# Substitutions in a minibinder against an ABC transporter substrate-binding protein

The binder covers a broad surface on an ABC transporter substrate-binding protein from Actinomycetes: a hydrophobic groove between helices, the exposed edge of a β-strand, and loops bearing aromatic and charged side chains. The 66-residue starting design lays its first helix across the loops and into the groove, pairs a strand with the target's, and rests its third helix against tryptophans.

Target sequence: MDGDTKVVSLEPRTLDGIFSCLTTLGEVLGVSERAAAETRLLRDRLAAVRDRVAGRPRPRVAAIEWLDPLWPAGHWVPEQIDAAGGIPLLAAAGEHIRPITWNAVVAARPDVLLLMPCGFPPERTEAELPLLTGLPGWDDIPAVHVLDGPAYFNRPGPRVVDGAEILADLFHG

Starting binder sequence: GRTASDLSAEERREIIERMQKEPVADFLTLLLGIDPDDVDAVLEELGVEIIIPMPVDEILDSLARR

Here is the predicted structure of the unmutated complex.
Amino acid sequence: MDGDTKVVSLEPRTLDGIFSCLTTLGEVLGVSERAAAETRLLRDRLAAVRDRVAGRPRPRVAAIEWLDPLWPAGHWVPEQIDAAGGIPLLAAAGEHIRPITWNAVVAARPDVLLLMPCGFPPERTEAELPLLTGLPGWDDIPAVHVLDGPAYFNRPGPRVVDGAEILADLFHG
Amino acid sequence: GRTASDLSAEERREIIERMQKEPVADFLTLLLGIDPDDVDAVLEELGVEIIIPMPVDEILDSLARR
């Protein structure tokens, strides 16, 4: 690394943290006005999601970002679930998460189980479903969805708002 | 079935490299209106390096200790 290179380190853990990344990068790249405008659009879209689902029943949602061991989806994912009108069960916003057992997932009594493994496209997640489908309690979960974790849930960036929109459609149509 | 503990060092490296580059590309395509394939060259020309730690790094690091 030469002495002329500016290093920008960003560690977002929440939706607001991701939006703050836009502000910081806008300043570094000399496009602060564009960054403010794009951030406003993303926040408006997120607010529209919250408005669309307001007052509807709130499903209990368990989200998983690794199948074996089971790893709950943390960071901003609980906020995406909340914005979409669900109750996030396995993690709080911004929480540092550790593996859990399948029994813990079942004991949380989710209405919806979201499978969004990082590092893999949804086709691979579907191929790995047998890790879970034979386990006790699988048939008691009313709805299970395999989602594109890397695109919408596991990486920080503007697509996390798309993720919230996807969840709102899944929970409320 | 495949688990994280079954991943080769090469597979882990591929996941890490992709997941490290994609968030930076997403931000820069939005902010600069450029093609994702041009992001590395633009950052190099501007003299900027962007580092974003990823959740997958924590998972893979934890599993490698097993």

All structures and outcomes here are computed predictions rather than measurements, and real binding may differ. Each candidate carries substitutions in the working design, the best binder so far, and is compared with it.

## Candidate 1

Changing glutamate 22 to histidine and glutamate 49 to proline decreases predicted affinity. In the first helix, His22 trades a salt bridge with target Arg155 for a hydrogen bond. In the strand, Pro49 has no amide hydrogen to donate, and backbone pairing with target Lys6 disappears. Either loss could be responsible.

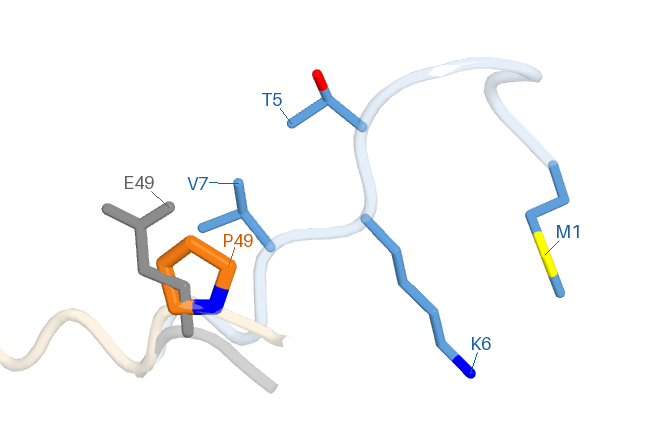
Glutamate 49 to proline is shown near target Lys6 and Val7, with the old side chain gray, the new one orange and target residues blue. Each close-up shows one of several predicted models, with close polar atoms joined by dashes; the text goes by what most predictions agree on, which may be fewer bonds.

## Candidate 2

Leucine 28 to methionine with leucine 31 to phenylalanine gives a much poorer predicted binder. Met28 keeps the first helix's contact with target Leu29. Phe31 leaves the leucine's place against target Leu22, Leu25 and Ala35 for Glu38, Leu42 and Pro158, suggesting that the ring is too bulky for the original site.

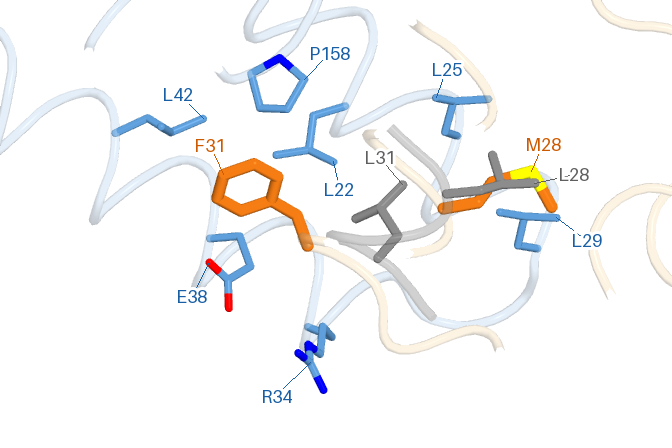
Leucine 28 to methionine and leucine 31 to phenylalanine appear among target Leu22, Leu29, Glu38 and Leu42.

## Candidate 3

With methionine 19 to isoleucine and arginine 66 to alanine, predicted affinity is essentially unchanged. Met19, in the first helix, only grazes the target loops around Gly119 and Asn154, and the terminal Arg66 scarcely reaches target Pro69. Neither replacement makes a lasting contact, so little appears to be at stake.

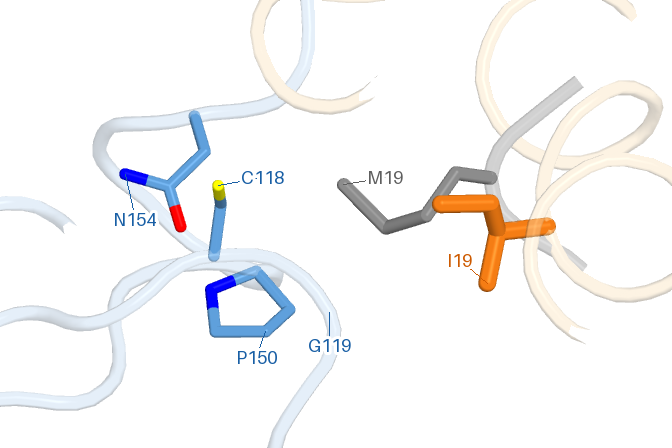
Methionine 19 to isoleucine is shown beside target Cys118, Gly119, Pro150 and Asn154.

## Candidate 4

Methionine 19 to glutamate and leucine 30 to phenylalanine together increase predicted affinity. Glu19 rests against target Gly119 and forms a salt bridge with Arg155, while binder Asp26 loses its own bridge to that arginine. In the groove, Phe30 retains target Glu38 and Pro158 and also reaches Leu22 and Leu42.

Charge pairing and fuller hydrophobic burial are both plausible causes, and this candidate does not separate them. Both substitutions enter the working design.

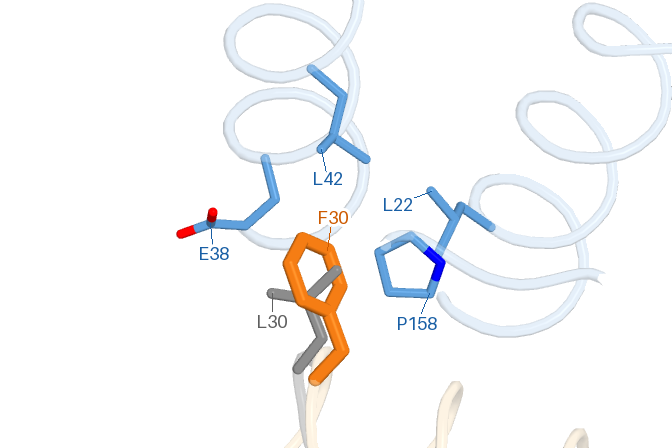
Leucine 30 to phenylalanine is shown among target Leu22, Glu38, Leu42 and Pro158.

## Candidate 5

The candidate with phenylalanine 27 to tryptophan and phenylalanine 30 to tyrosine is a poorer predicted binder. Both rings keep their packing partners and add hydrogen bonds, Trp27 to the backbone of target Pro156 and Tyr30 to target Glu38. Binder Leu31 loses target Leu29. The new bonds may not repay the cost of burying larger, more polar rings.

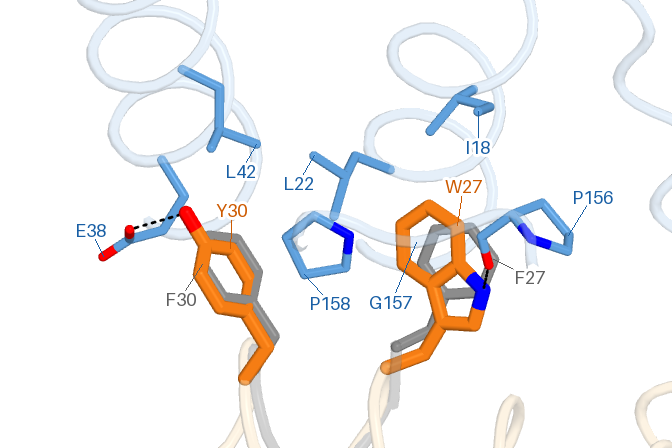
Phenylalanine 27 to tryptophan and phenylalanine 30 to tyrosine appear with target Leu22, Glu38 and Pro156.

## Candidate 6

Glycine 47 to isoleucine and isoleucine 51 to tryptophan leave predicted affinity about the same. Ile47, just before the strand, gains contact with target Thr5, while Trp51 gives up target Val7. Both positions keep their backbone hydrogen bonds, which may matter more here than the side chains.

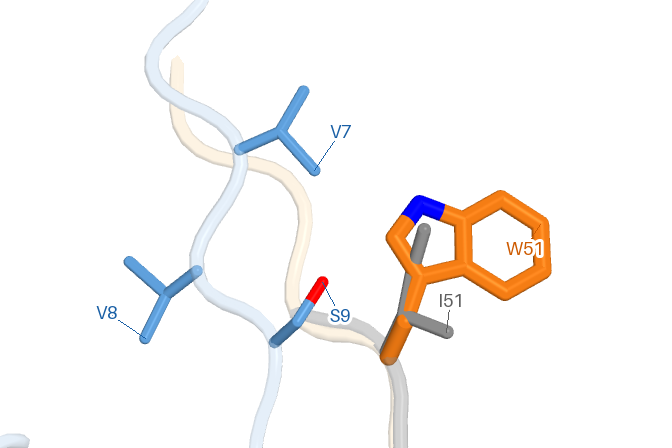
Isoleucine 51 to tryptophan is shown beside target Val7, Val8 and Ser9.

## Candidate 7

Alanine 4 to methionine with glutamate 49 to lysine gives a better predicted binder. In the N-terminal loop, Ala4 only brushes target Asp68. Met4 lies against target Trp66, Leu67, Pro117, Phe120 and Glu128, and its backbone hydrogen-bonds to Trp66 and Glu128. Lys49 preserves the strand pairing with target Lys6 and Val8.

A long, flexible side chain settling into a largely hydrophobic patch is the likelier explanation, although the charge reversal may contribute. Both substitutions are carried forward.

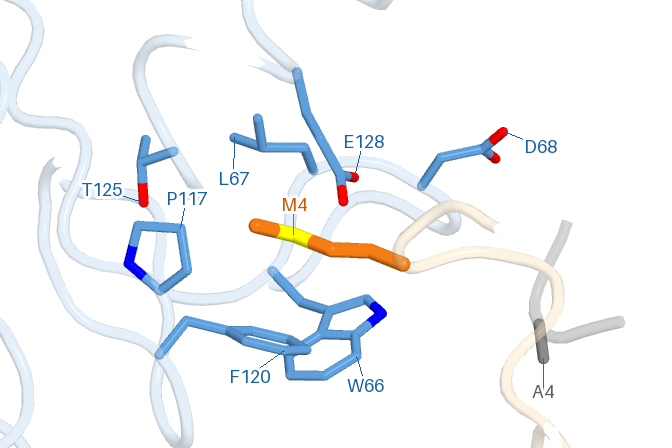
Alanine 4 to methionine appears among target Trp66, Leu67, Pro117 and Phe120, with the old binder laid onto the new pose.

## Candidate 8

Changing phenylalanine 27 to leucine and serine 62 to phenylalanine has little effect on predicted affinity. Of the ring's many groove partners, Leu27 keeps only target Leu25. In the third helix, Phe62 meets target Pro69, Trp71 and Pro99, where serine hardly reaches Trp71. The changes may offset each other, or each may matter little.

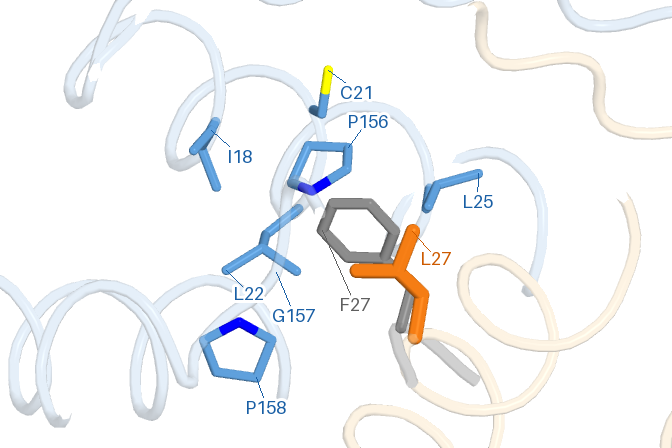
Phenylalanine 27 to leucine is shown among target Ile18, Cys21, Leu22 and Leu25.

## Candidate 9

With isoleucine 51 to lysine and serine 62 to phenylalanine, predicted affinity decreases. Lys51 retains the strand contacts, and Phe62 again meets target Pro69, Trp71 and Pro99. Elsewhere, binder Leu63 loses target Pro69, and hydrogen bonds from Met4 to target Trp66 and from Glu58 to target His96 disappear. These indirect losses may outweigh the added packing.

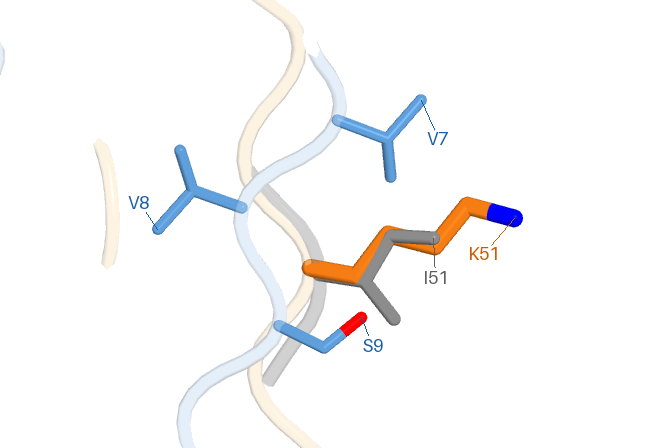
Isoleucine 51 to lysine is shown beside target Val7, Val8 and Ser9.

## Candidate 10

Leucine 32 to alanine and valine 56 to proline produce a poorer predicted binder. Leu32 in the first helix covers target Leu29 and Val31, whereas alanine only skims Leu29. Pro56 in the third helix loses target Cys118, and binder Met4 sheds part of its packing. Reduced hydrophobic contact probably outweighs a new salt bridge from binder Arg12 to target Asp68.

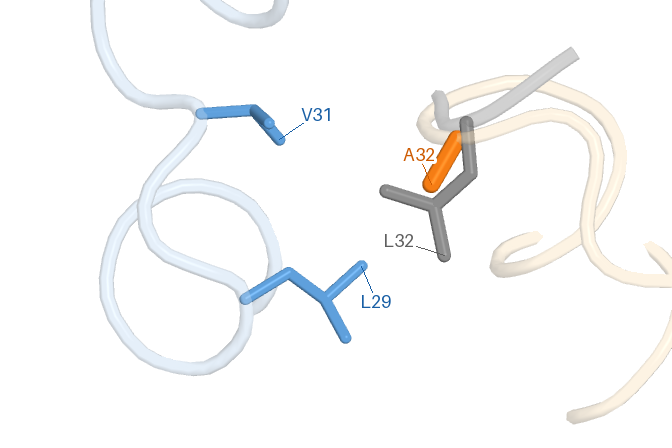
Leucine 32 to alanine appears next to target Leu29 and Val31.

## Candidate 11

Phenylalanine 27 to leucine, now with proline 36 to lysine, leaves predicted affinity roughly level. Leu27 touches only target Leu22 and Leu25, and position 36, in the second helix, stays off the interface. With no new contact to compensate, the smaller hydrophobic residue appears adequate at position 27.

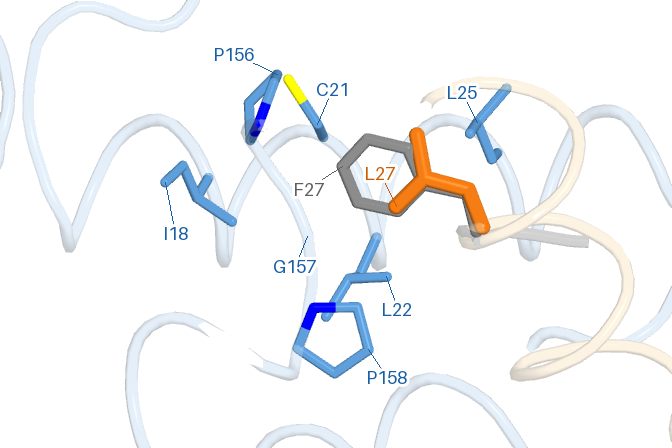
Phenylalanine 27 to leucine appears with target Leu22, Leu25, Pro156 and Pro158.

## Candidate 12

The candidate carrying serine 5 to glycine and isoleucine 51 to lysine is a comparable predicted binder. Gly5 loses packing against target Asp68 but keeps the backbone hydrogen bond. Lys51 still touches target Val7 and pairs with Val8 and Leu10. Lysine thus seems tolerable here and is unlikely to explain candidate 9 alone.

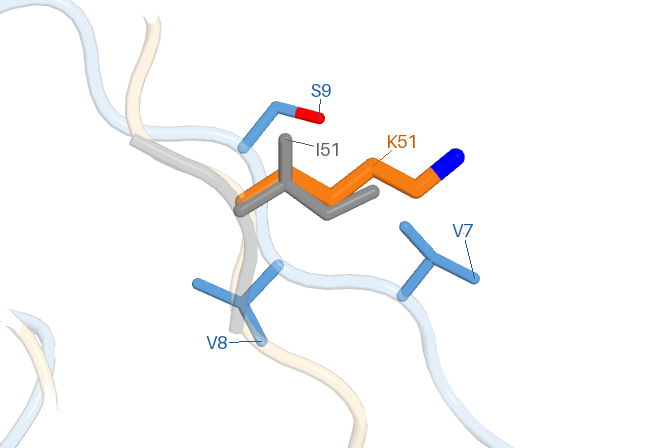
Isoleucine 51 to lysine appears along target Val7, Val8 and Ser9.

## Candidate 13

Threonine 3 to proline and isoleucine 51 to asparagine decrease predicted affinity. Position 3 remains at the fringe of the interface, but neighboring Met4 loses its hydrogen bond to target Trp66. Asn51 keeps the strand pairing without touching target Val7, and target Arg155 exchanges binder Glu19 for Glu22 and Asp26. The contacts do not single out a cause.

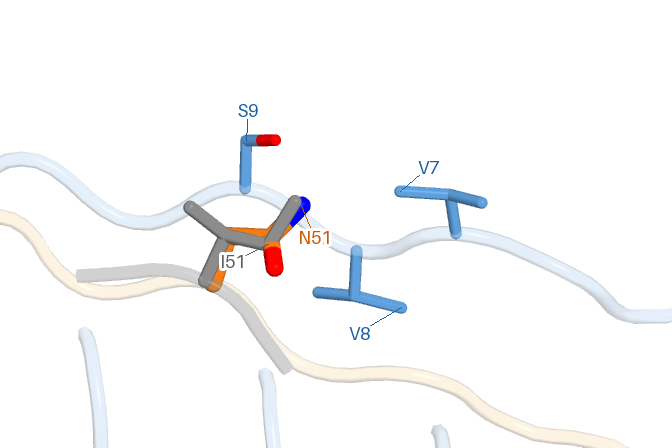
Isoleucine 51 to asparagine is shown beside target Val7, Val8 and Ser9.

## Candidate 14

Changing glutamate 19 to proline and glutamate 22 to arginine yields a poorer predicted binder. Pro19 loses target Gly119 and the salt bridge to Arg155, which binder Arg22 hardly reaches. Binder Asp26 takes up a bridge, but Met4 and Leu7 lose contacts. Proline probably strains the first helix, and arginine brings a like charge toward target Arg155.

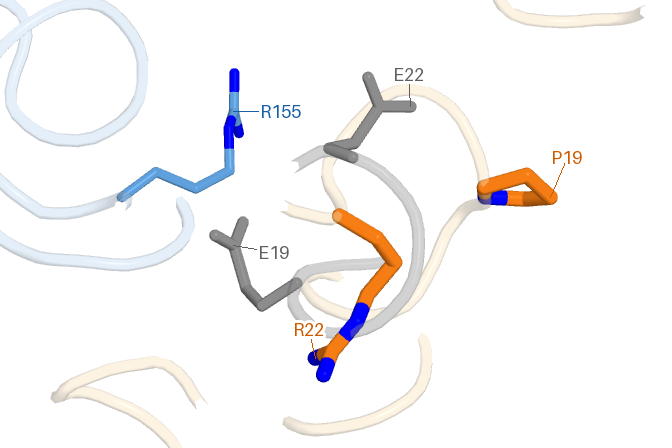
Glutamate 19 to proline and glutamate 22 to arginine appear near target Arg155, with the old binder laid onto the new pose.

## Candidate 15

With phenylalanine 30 to leucine and valine 48 to isoleucine, predicted affinity holds about steady. Leu30 loses target Leu42 but keeps Leu22, Glu38 and Pro158, and Ile48 in the strand still touches target Val28. Tolerance of this reversion hints that Glu19 matters more in candidate 4, though the accompanying substitution leaves this uncertain.

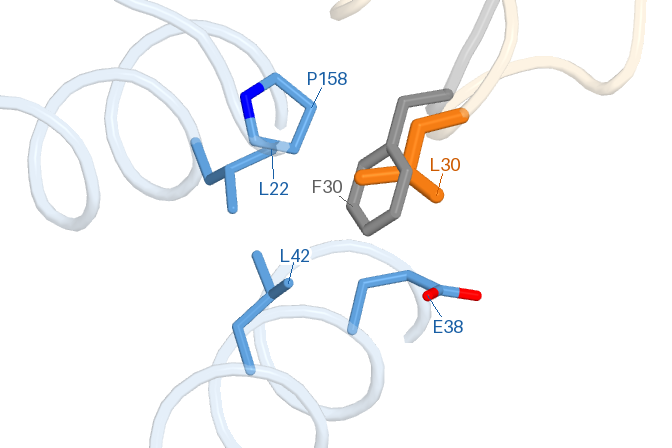
Phenylalanine 30 to leucine is shown among target Leu22, Glu38, Leu42 and Pro158.

## Candidate 16

Aspartate 26 to serine combined with isoleucine 50 to valine decreases predicted affinity. Neutral Ser26 forfeits the first helix's salt bridge with target Arg159. Val50 in the strand still meets target Leu25, though with less bulk. The missing charge pair is the more evident explanation, but looser packing may contribute.

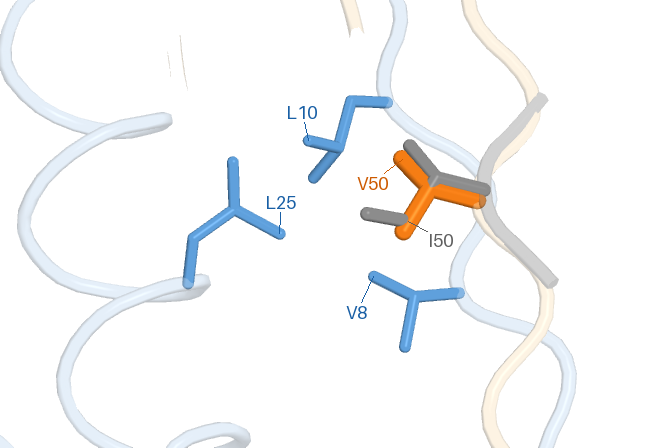
Isoleucine 50 to valine appears with target Val8, Leu10 and Leu25.

## Candidate 17

Glutamate 22 to lysine and lysine 49 to arginine make little difference to predicted affinity. Lys22 stays against target Arg155, and a restored bridge from binder Asp26 to that arginine may offset the repulsion. Arg49 conserves both the positive charge and the backbone pairing with target Lys6 and Val8.

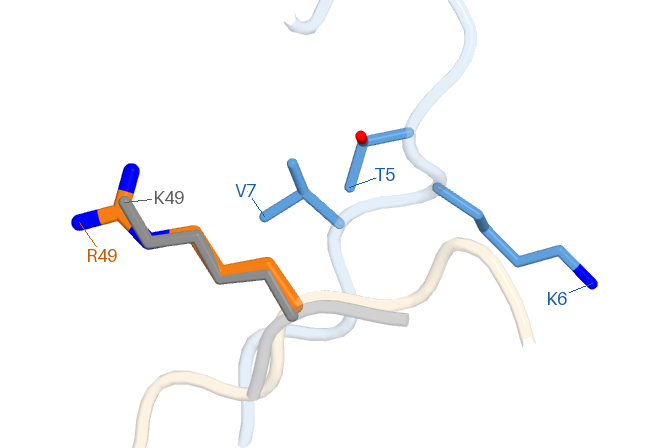
Lysine 49 to arginine is shown beside target Thr5, Lys6 and Val7.

## Candidate 18

The candidate with leucine 7 to tryptophan and isoleucine 15 to leucine is a poorer predicted binder. Trp7 leaves target Trp66 and Phe120 for Arg124, and Leu15 shifts from target Phe120 to Gly119. Binder Met4 also loses target Leu67 and Pro117. The altered shapes apparently disrupt the hydrophobic cluster formed by the binder's N-terminal loop and first helix.

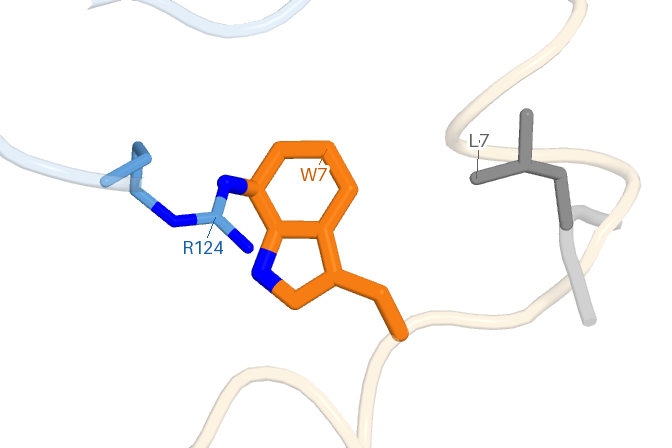
Leucine 7 to tryptophan appears near target Arg124, with the old binder laid onto the new pose.

## Candidate 19

With glutamate 11 to glutamine and glutamate 19 to aspartate, predicted affinity decreases. Gln11, early in the first helix, loses a marginal contact with target Arg124. Asp19 keeps the salt bridge to target Arg155 but no longer reaches Gly119. Glutamate's extra length may therefore help at position 19, although the lost charge at 11 could also count.

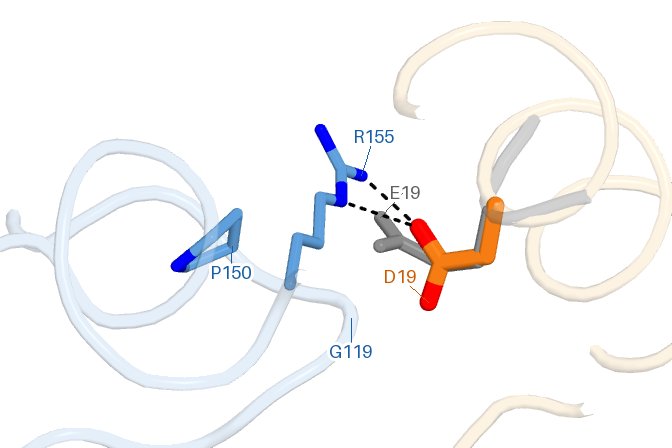
Glutamate 19 to aspartate is shown with target Gly119, Pro150 and Arg155.

## The final design and what the target favors

The best predicted binder overall is candidate 7, whose interface is modelled with confidence. It differs from the start by alanine 4 to methionine, methionine 19 to glutamate, leucine 30 to phenylalanine and glutamate 49 to lysine.

Final binder sequence: GRTMSDLSAEERREIIEREQKEPVADFLTFLLGIDPDDVDAVLEELGVKIIIPMPVDEILDSLARR

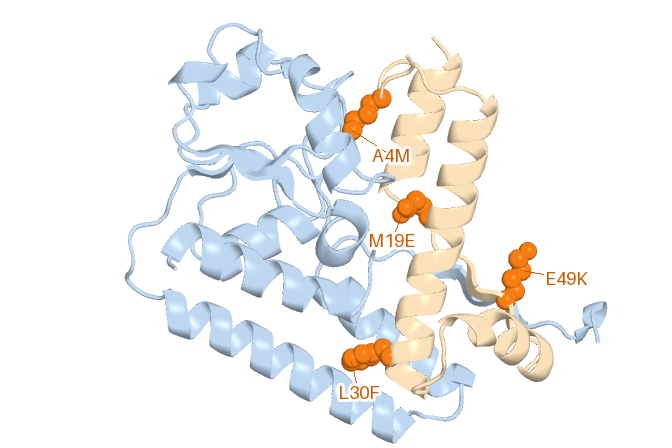
The final complex is shown with the target pale blue, the binder pale orange and the side chains that differ from the start as orange spheres.

Because substitutions come in pairs, preferences at single positions remain inferences. Around target Trp66 and Phe120, the predictions favor a cluster of flexible or branched hydrophobic residues: binder Met4, Leu7 and Ile15. In the groove, they favor leucine at binder positions 31 and 32 and accept phenylalanine or leucine at 27 and 30. The third helix adds nonpolar contacts through Val56, Ile59, Leu60 and Leu63.

The predictions also favor acidic partners for target Arg155 and Arg159, supplied by binder Glu19 and Asp26, and intact backbone pairing through binder positions 47, 49 and 51, where side chains have some freedom. They disfavor candidates with proline in the contacting helices or strand, aromatic rings at 7 or 31, larger and more polar rings at 27 and 30, or shortened side chains at 26 and 32.